The surface covered by this antibody Fv lay across helices and loops of its target, an XRE family transcriptional regulator, where exposed leucine and valine side chains were bordered by polar and charged groups. Every structure and binding outcome described here was computed rather than measured.

Target sequence: MIDFSPLMETLKEKEMNLSDLRQVMSSATQAKIKKNHKVSDSKMRLGTIEKICLLLDVPVERVIRIVKE

Starting design: VH: EVQLVESGGGLVQPGGSLRLSCVASGLTISDYGMSWVRQAPGKGLEWVSAIVGSGGSTYYSDSVKGRFTISRDSSMNTLYLQMDSLRVEDTAVYFCARMLQGKYSPSVLSVRGFDYWGQGTLVTVSS VL: QSVVTQPPSVSAAPGQKVTISCSGGSFDGGKFIVSWYQQLPGTAPKLLIYDLKKRPSGIPDRFSGSKSGTSATLDITGLQTGDEADYYCGTFDFGKDTFVFGGGTKLTVL

Computed backbone of the complex, before any changes:
């Protein structure tokens, strides 16, 4: 599973929300993450994660983590 | 003290060539992303080109791509802009600028701003 | 296409506040990495604000950045005659891998 809870915490710290990432992330993907921060079948491109890290200026662990469940 | 000094500007005919130089002191240019930014007389700022990372990856605006070449010489601590096939619309003051880069993206083009600027050098392209 | 729009001019009296806006299509998600520059007559630009709200060392807190809807804004309070300059915003366009400046705003202090 890919856990996006680190992204949500990072956005809160920066006074942002998911919709502020629309330049680098589709609204469909945003809705999926908003519904459940832990996504078992995410098909997000690594390039999208890269662009999120560049925009927020954070390392990848501030965006995602891999979880067993 | 950081200082960026541009030179090599002048009058040139359309279709001509010119090489701009930017000598840096108080910083090592190969440690930073560097850009050229231009300003036509009485007009706004326009980003032209960047060179980033230890590998020296280069990037260009669409208006200059294929005509301009950015490069650097670490031994001379100097940034260059080779300008070929010059057009009247390339007439501008050309500034050398240091890119403000993110902590986690220093070798990738991700421009967060420009924190040091040179004084500029004037390029005039006219018949 | 990626036009970043600023008002061409603004004016206010000394001691007053002015707000300069920066907006456009490519600016939508990029407003959080916006930077602002002051260009005094005959000089190079000077960085005032980066990453929407951050001030470099030496920039007084009467210069502040914020957002309003889909726009970024620069507020200048306690206007001084020395603030009379051109002001530019800029942001990175992740779709085109290019940096884009706004058209600039001339501030007149009356």
């Amino acid at each position: 599973m890919i856990d996006f809870s680190p992204l949500m915490e990072t956005l809160k710290e920066k006074e942002m929300n998911l919709s502020d990432l629309r330049q680098v992330m589709s609204s469909a993907t945003q809705a999926k993450i908003k519904k459940n921060h832990k996504v078992s079948d995410s098909k997000m491109r690594l390039g999208t994660i890269e662009k999120i890290c560049l925009l927020l200026d954070v390392p990848v662990e501030r965006v995602i983590r891999i979880v067993k469940e | 003290e950081v200082q960026l000094v541009e030179s090599g500007g002048g009058l040139v005919q359309p279709g001509g060539s010119l090489r701009l130089s930017c000598v840096a002191s108080g910083l090592t240019i190969s440690d930073y992303g560097m850009s050229w930014v231009r300003q036509a007389p009485g007009k706004g700022l326009e980003w032209v080109s960047a060179i980033v990372g230890s590998g020296g990856s280069t990037y260009y605006s669409d208006s200059v791509k294929g005509r301009f070449t950015i490069s650097r010489d670490s031994s001379m601590n100097t940034l260059y802009l080779q300008m070929d096939s010059l057009r009247v619309e390339d007439t501008a003051v050309y500034f050398c600028a240091r890119m403000l880069q993110g902590k986690y993206s220093p070798s990738v083009l991700s421009v967060r701003g420009f924190d040091y600027w040179g004084q500029g050098t004037l390029v005039t392209v006219s018949s | 296409q990626s036009v970043v729009t600023q008002p061409p001019s603004v004016s206010a009296a000394p001691g007053q506040k002015v707000t300069i806006s920066c907006s456009g299509g490519s600016f939508d998600g990029g407003k959080f990495i916006v930077s602002w520059y002051q260009q005094l007559p005959g000089t190079a630009p000077k960085l005032l604000i980066y990453d929407l709200k951050k001030r470099p060392s030496g920039i007084p807190d009467r210069f502040s950045g914020s957002k309003s809807g889909t726009s970024a804004t620069l507020d200048i309070t306690g206007l001084q005659t020395g603030d009379e300059a051109d002001y530019y915003c800029g942001t990175f366009d992740f779709g085109k891998d290019t940096f884009v400046f706004g058209g600039g705003t001339k501030l007149t202090v009356l």

Binder residues are marked HC (heavy chain) or LC (light chain) and numbered sequentially along each chain; unmarked residues are the target's.

In the starting model, which served as the first lead, CDR-H3 lay over the stretch from L54 to P59. CDR-L1 covered M16, D20 and Q23, CDR-L3 reached Q23, V24 and L55, and LC K53 in CDR-L2 formed a salt bridge with E15.

After HC K103→L/LC G29→A/LC F94→V, the predicted affinity was lower. The ring of LC F94 in CDR-L3 had rested on Q23, V24 and L55, a span that valine may be too short to cover. HC K103 had bonded to D57 through its backbone, and LC G29 had only grazed the target. The variant could not be placed reliably, so its new contacts were unknown.

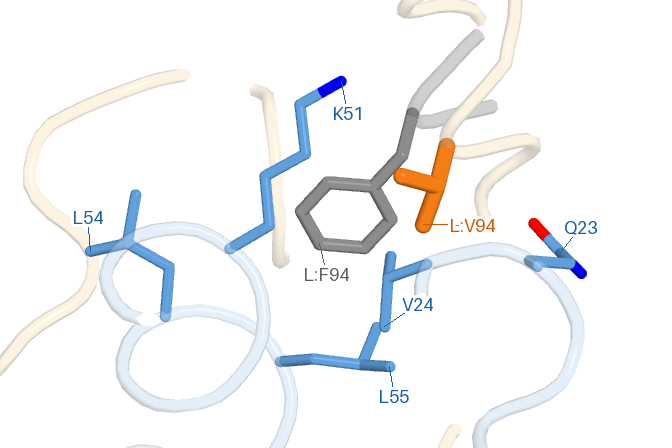
LC F94→V is shown beside target Q23, V24, K51, L54 and L55, with the old side chain gray, the new one orange and target residues blue. The close-ups each come from a single predicted structure, whose polar contacts are dashed; the discussion ignores those that don't recur across predictions.

Checked in silico, HC Y104→P/HC S105→R/HC R112→L looked like a large downgrade. In CDR-H3, HC Y104 had lain against D57, V58 and P59, HC S105 had touched L54, and HC R112 had hydrogen-bonded to the backbone of L54 and L55. No dependable complex emerged, but proline lacks both an aromatic ring and a backbone NH, and a leucine side chain donates no hydrogen bonds.

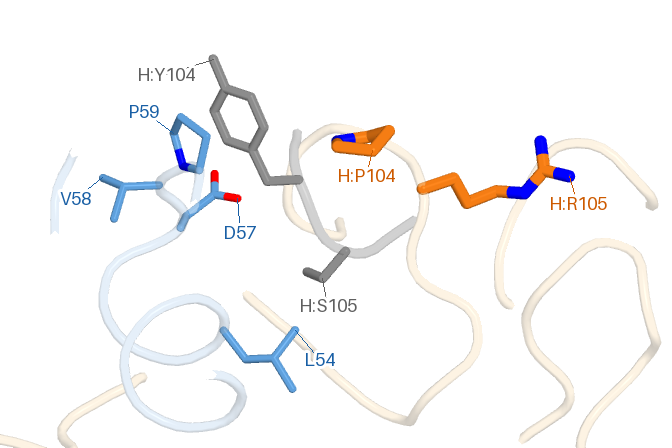
HC Y104→P/HC S105→R is laid onto the earlier design's pose, with target L54, D57, V58 and P59.

With HC Y104→Q/HC R112→I/LC G30→N, the complex was expected to be less stable than the current lead's. Glutamine gave up the flat face that HC Y104 had presented to the target loop, and isoleucine could not replace the arginine's hydrogen bonds. LC G30 had merely brushed Q23. Either heavy-chain loss could have mattered, though the new geometry was uncertain.

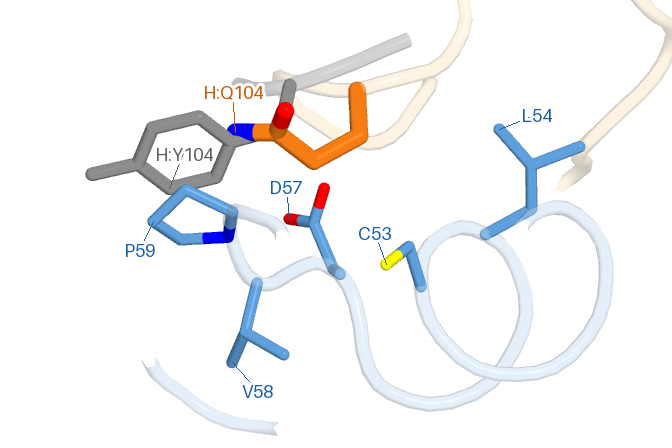
HC Y104→Q is shown with target C53, L54, D57, V58 and P59.

According to the prediction, the LC D28→S/LC G29→R/LC F32→W design bound worse than the current lead. Of these CDR-L1 residues, only LC F32 had made substantial contact, against M16 and D20. Tryptophan and arginine may have crowded this edge of the site, but there was no trustworthy pose to confirm it.

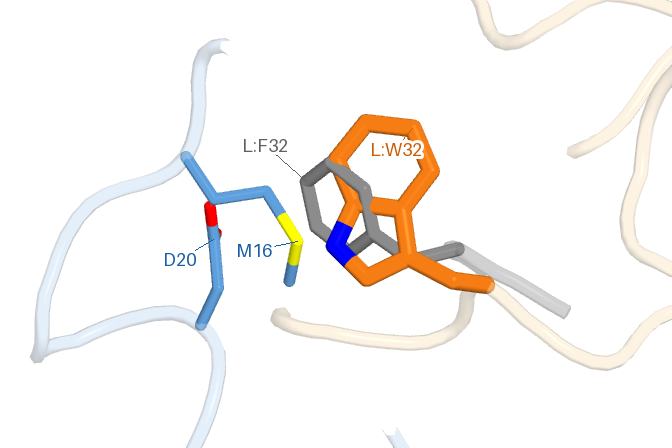
LC F32→W is shown with target M16 and D20.

After HC R112→G/LC D28→M/LC G30→Y, the computed affinity fell. Glycine removed the side chain that had reached the backbone of L54 and L55, while methionine and tyrosine put hydrophobic bulk where CDR-L1 had skimmed the polar R22 and Q23. Where those new groups settled was unresolved.

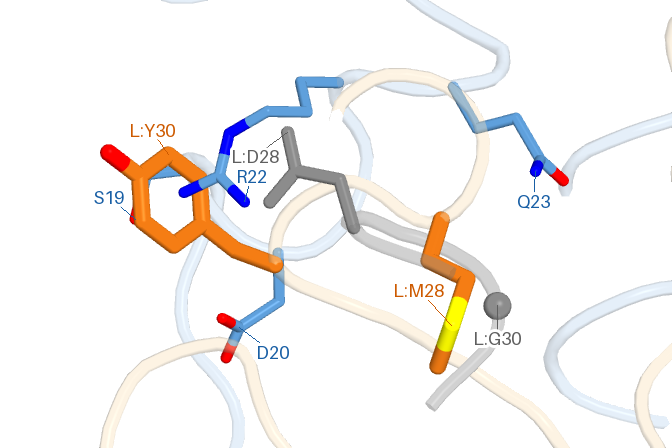
LC G30→Y/LC D28→M is laid onto the earlier design's pose, with target S19, D20, R22 and Q23.

In the calculation, HC G102→P/HC Y104→W/LC G30→F looked like a step down. Both glycines had been at the margin of the interface, by D57 and Q23 respectively, and replacing them may have restricted their loops. Tryptophan kept an aromatic ring where HC Y104 had met D57, V58 and P59, yet the design found no clear binding position.

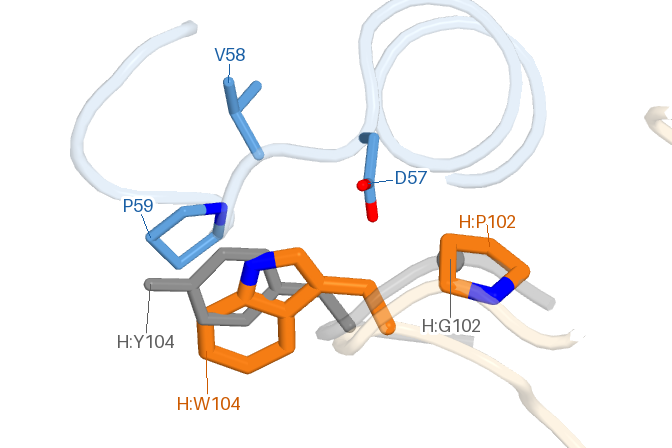
HC Y104→W/HC G102→P is shown with target D57, V58 and P59.

Once the binder acquired HC S105→F/LC S26→L/LC F94→V, the modelled complex was less stable. HC S105 had sat against L54, and LC S26 had made a backbone hydrogen bond to Q23. Both small residues became bulky as the ring over V24 and L55 was removed. Without a reliable structure, crowding could not be told from lost packing.

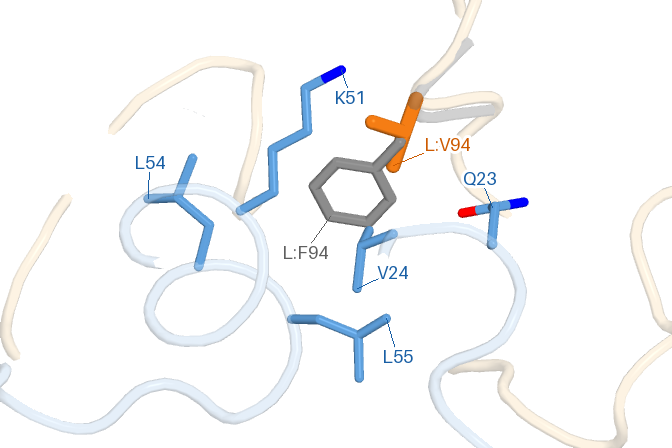
LC F94→V is laid onto the earlier design's pose, with target Q23, V24, K51, L54 and L55.

The LC D28→Q/LC F32→I/LC F94→S design was predicted to bind worse than the current lead. It altered a faint contact with R22 and removed two rings, one from M16 and D20, the other from Q23, V24 and L55. Its placement was uncertain, although small, polar serine would offer little to that largely hydrophobic second patch.

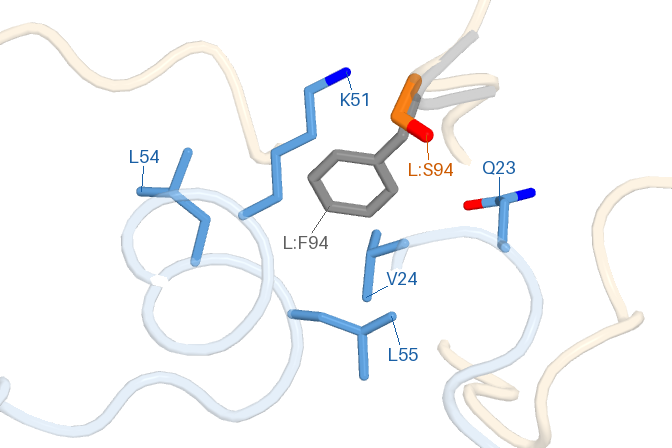
LC F94→S is laid onto the earlier design's pose, with target Q23, V24, K51, L54 and L55.

Following LC S26→L/LC D28→N/LC F94→M, the predicted affinity dropped. The first two changes lay beside Q23 and R22. Methionine preserved the hydrophobic character of LC F94, but a flexible chain may be a poor substitute for a rigid ring against V24 and L55. The model was too uncertain to show this directly.

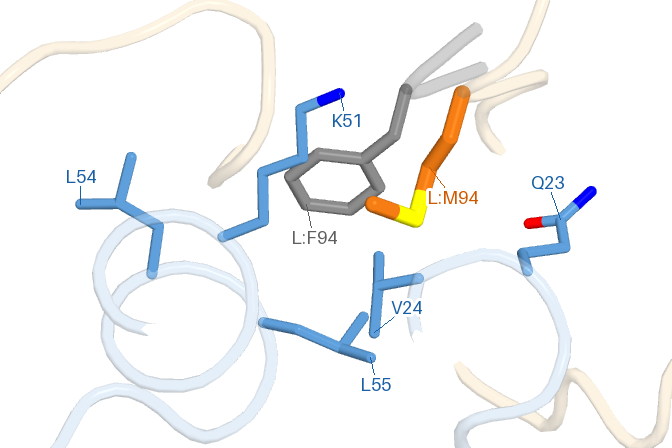
LC F94→M is shown with target Q23, V24, K51, L54 and L55.

Assessed computationally, HC S105→R/LC G30→L/LC F92→I appeared to be a downgrade. A long, charged side chain replaced the serine against hydrophobic L54, a plausible mismatch. LC G30 and the CDR-L3 residue LC F92 had made only glancing contact with Q23, and no firm contacts could be assigned to any of the replacements.

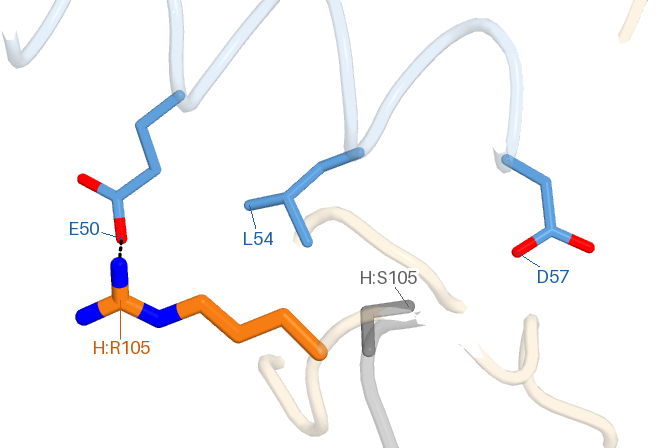
HC S105→R is shown with target E50, L54 and D57.

Given HC Y104→F/LC F32→L/LC F92→D, the complex was expected to lose stability. The changes removed a hydroxyl beside V58, took the ring off M16 and D20, and introduced a charge near Q23. Even the conservative loss of the hydroxyl could not be judged apart from its companions, and the binding arrangement remained undefined.

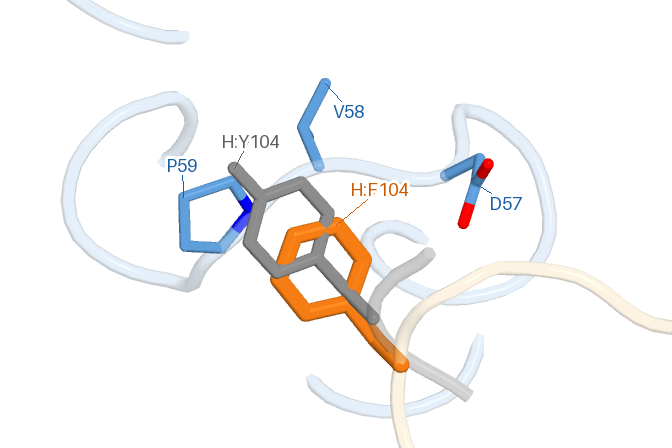
HC Y104→F is shown with target D57, V58 and P59.

According to the prediction, the HC G55→E/LC G30→V/LC F32→H design bound better than the current lead. LC V30 packed against Q23, which glycine had hardly reached. LC H32 kept the contacts with M16 and D20, and its polar ring may have suited a surface that was part hydrophobic and part acidic. Neither glycine nor glutamate at HC position 55, in CDR-H2, touched the target consistently, so contacts did not explain any contribution there. The gain came despite LC D28 now lying near the like charge of D20. All three changes were carried forward in the new lead.

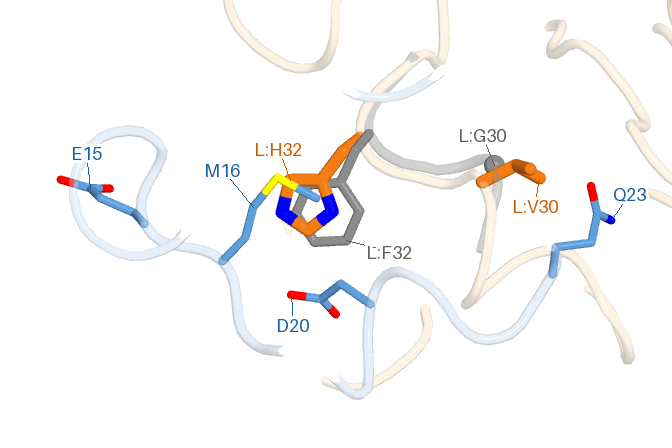
LC F32→H/LC G30→V is shown with target E15, M16, D20 and Q23.

After HC K103→G/HC P106→N/LC F92→V, the predicted affinity was higher. Contacts at the changed positions stayed the same: HC G103 kept the backbone bond to D57, HC N106 had no steady partner, and LC V92 grazed Q23. The difference appeared at HC Y104, which gave up P59 and its backbone bond to D57, gained packing against C53 and L54, and hydrogen-bonded to the backbone of V58. Adding a glycine and removing a proline may have let CDR-H3 reseat this tyrosine, though no change was tested alone. The design became the current lead, with all three retained.

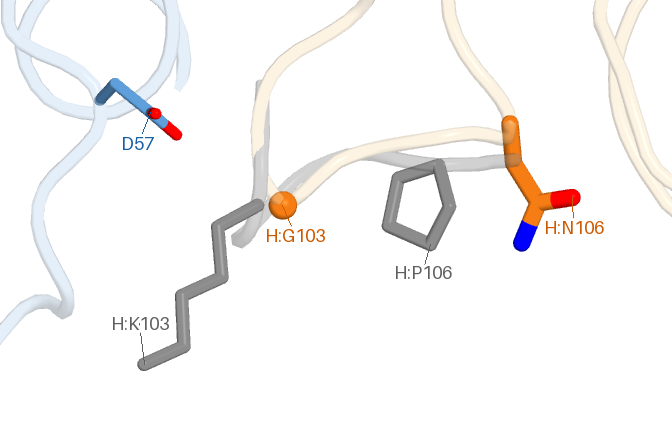
HC K103→G/HC P106→N is shown with target D57.

Checked in silico, HC S107→V/HC R112→K/LC F94→I looked like a severe downgrade. HC V107 touched L54 as serine had. HC K112 formed a salt bridge with D57 in place of the arginine's bonds to the backbone of L54 and L55, so conserving the charge did not conserve the interaction. LC I94 still contacted Q23, V24, K51 and L55 but lacked the backbone hydrogen bonds that LC F94 made to Q23 and K51 in the current lead. LC V30 also lost its packing against Q23. The missing hydrogen bonds offered a likely explanation.

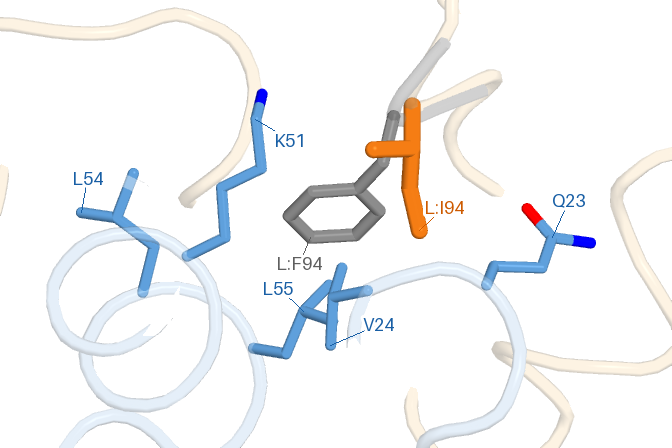
LC F94→I is shown with target Q23, V24, K51, L54 and L55.

With LC D28→S/LC H32→K/LC V92→F, the complex was predicted to be much less stable. In the current lead, LC D28 lay against R22 and formed a salt bridge with it, so serine sacrificed an attraction along with any repulsion from D20. Lysine removed the ring from M16 and D20, and LC position 92 reverted to its original residue. The variant gave no credible pose from which to separate these effects.

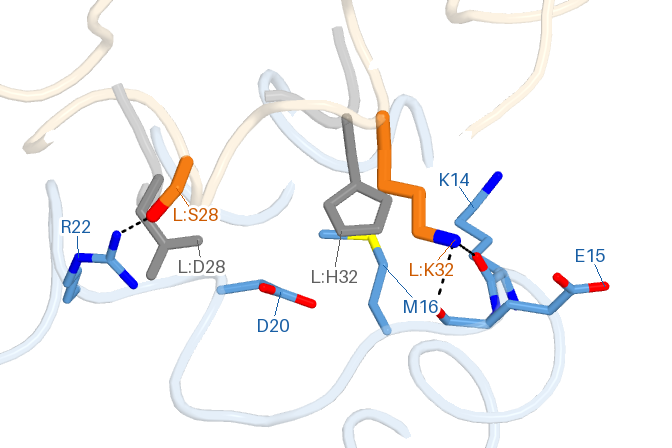
LC H32→K/LC D28→S is shown with target K14, E15, M16, D20 and R22.

The LC G29→R/LC V30→Q/LC H32→M design was computed to bind far worse than the current lead. LC R29 took over the packing against Q23, LC Q30 met L55 instead, and LC M32 retained M16 but lost D20. LC D28 no longer lay near D20, yet any relief from repulsion was apparently outweighed by the other shifts in CDR-L1.

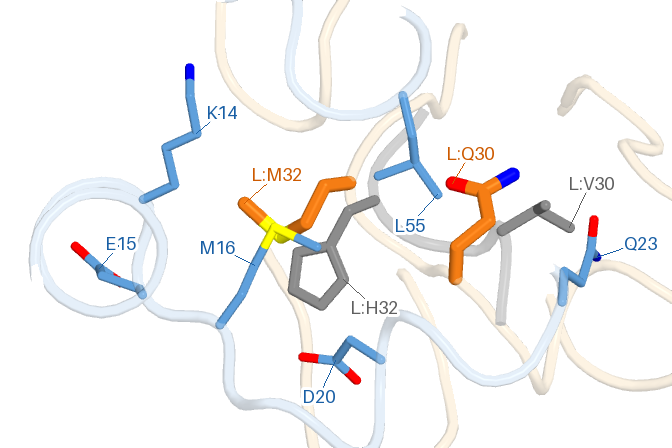
LC H32→M/LC V30→Q is shown with target K14, E15, M16, D20, Q23 and L55.

The best design overall therefore carried HC G55→E/HC K103→G/HC P106→N and LC G30→V/LC F32→H/LC F92→V. It was predicted to bind far better than the starting design, and its interface was modelled with moderate confidence.

Final design: VH: EVQLVESGGGLVQPGGSLRLSCVASGLTISDYGMSWVRQAPGKGLEWVSAIVGSEGSTYYSDSVKGRFTISRDSSMNTLYLQMDSLRVEDTAVYFCARMLQGGYSNSVLSVRGFDYWGQGTLVTVSS VL: QSVVTQPPSVSAAPGQKVTISCSGGSFDGVKHIVSWYQQLPGTAPKLLIYDLKKRPSGIPDRFSGSKSGTSATLDITGLQTGDEADYYCGTVDFGKDTFVFGGGTKLTVL

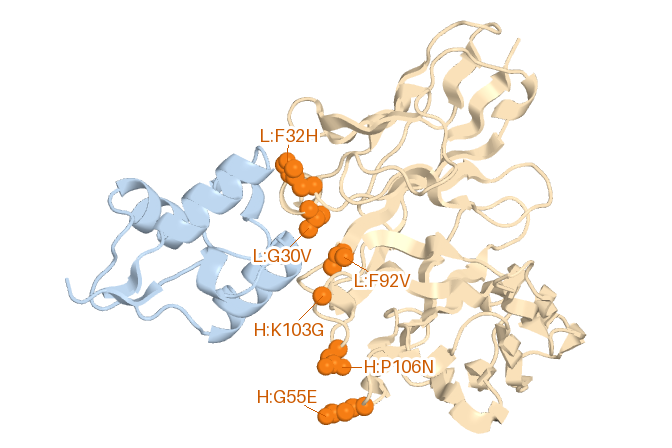
The whole final complex is shown with the target pale blue, the binder pale orange and the side chains that differ from the start as orange spheres.

The predictions favored a binder that laid aromatic rings on the target's hydrophobic residues and hydrogen-bonded to its exposed backbone. A tyrosine, HC Y104, covered C53, L54, D57 and V58; a phenylalanine, LC F94, spanned Q23, V24, K51 and L55; and an arginine, HC R112, held the backbone of L54 and L55. HC S107 and HC L109 added packing around L54, while HC G103 needed no side chain to bond to D57.

At the polar edge, the models favored compact LC V30 and small LC S26 at Q23, and the polar ring of LC H32 over M16 and D20. Complementary charges paired LC D28 with R22 and LC K31 with D20, and the framework residue LC K67 bonded to the backbone of E15.

The changes to avoid were replacements of HC Y104, HC R112, LC F94 or LC D28, even by similar residues, and large side chains at HC position 105 or LC position 30. Every design containing one was predicted to bind worse, although each change came with others, so these preferences were inferred from combinations.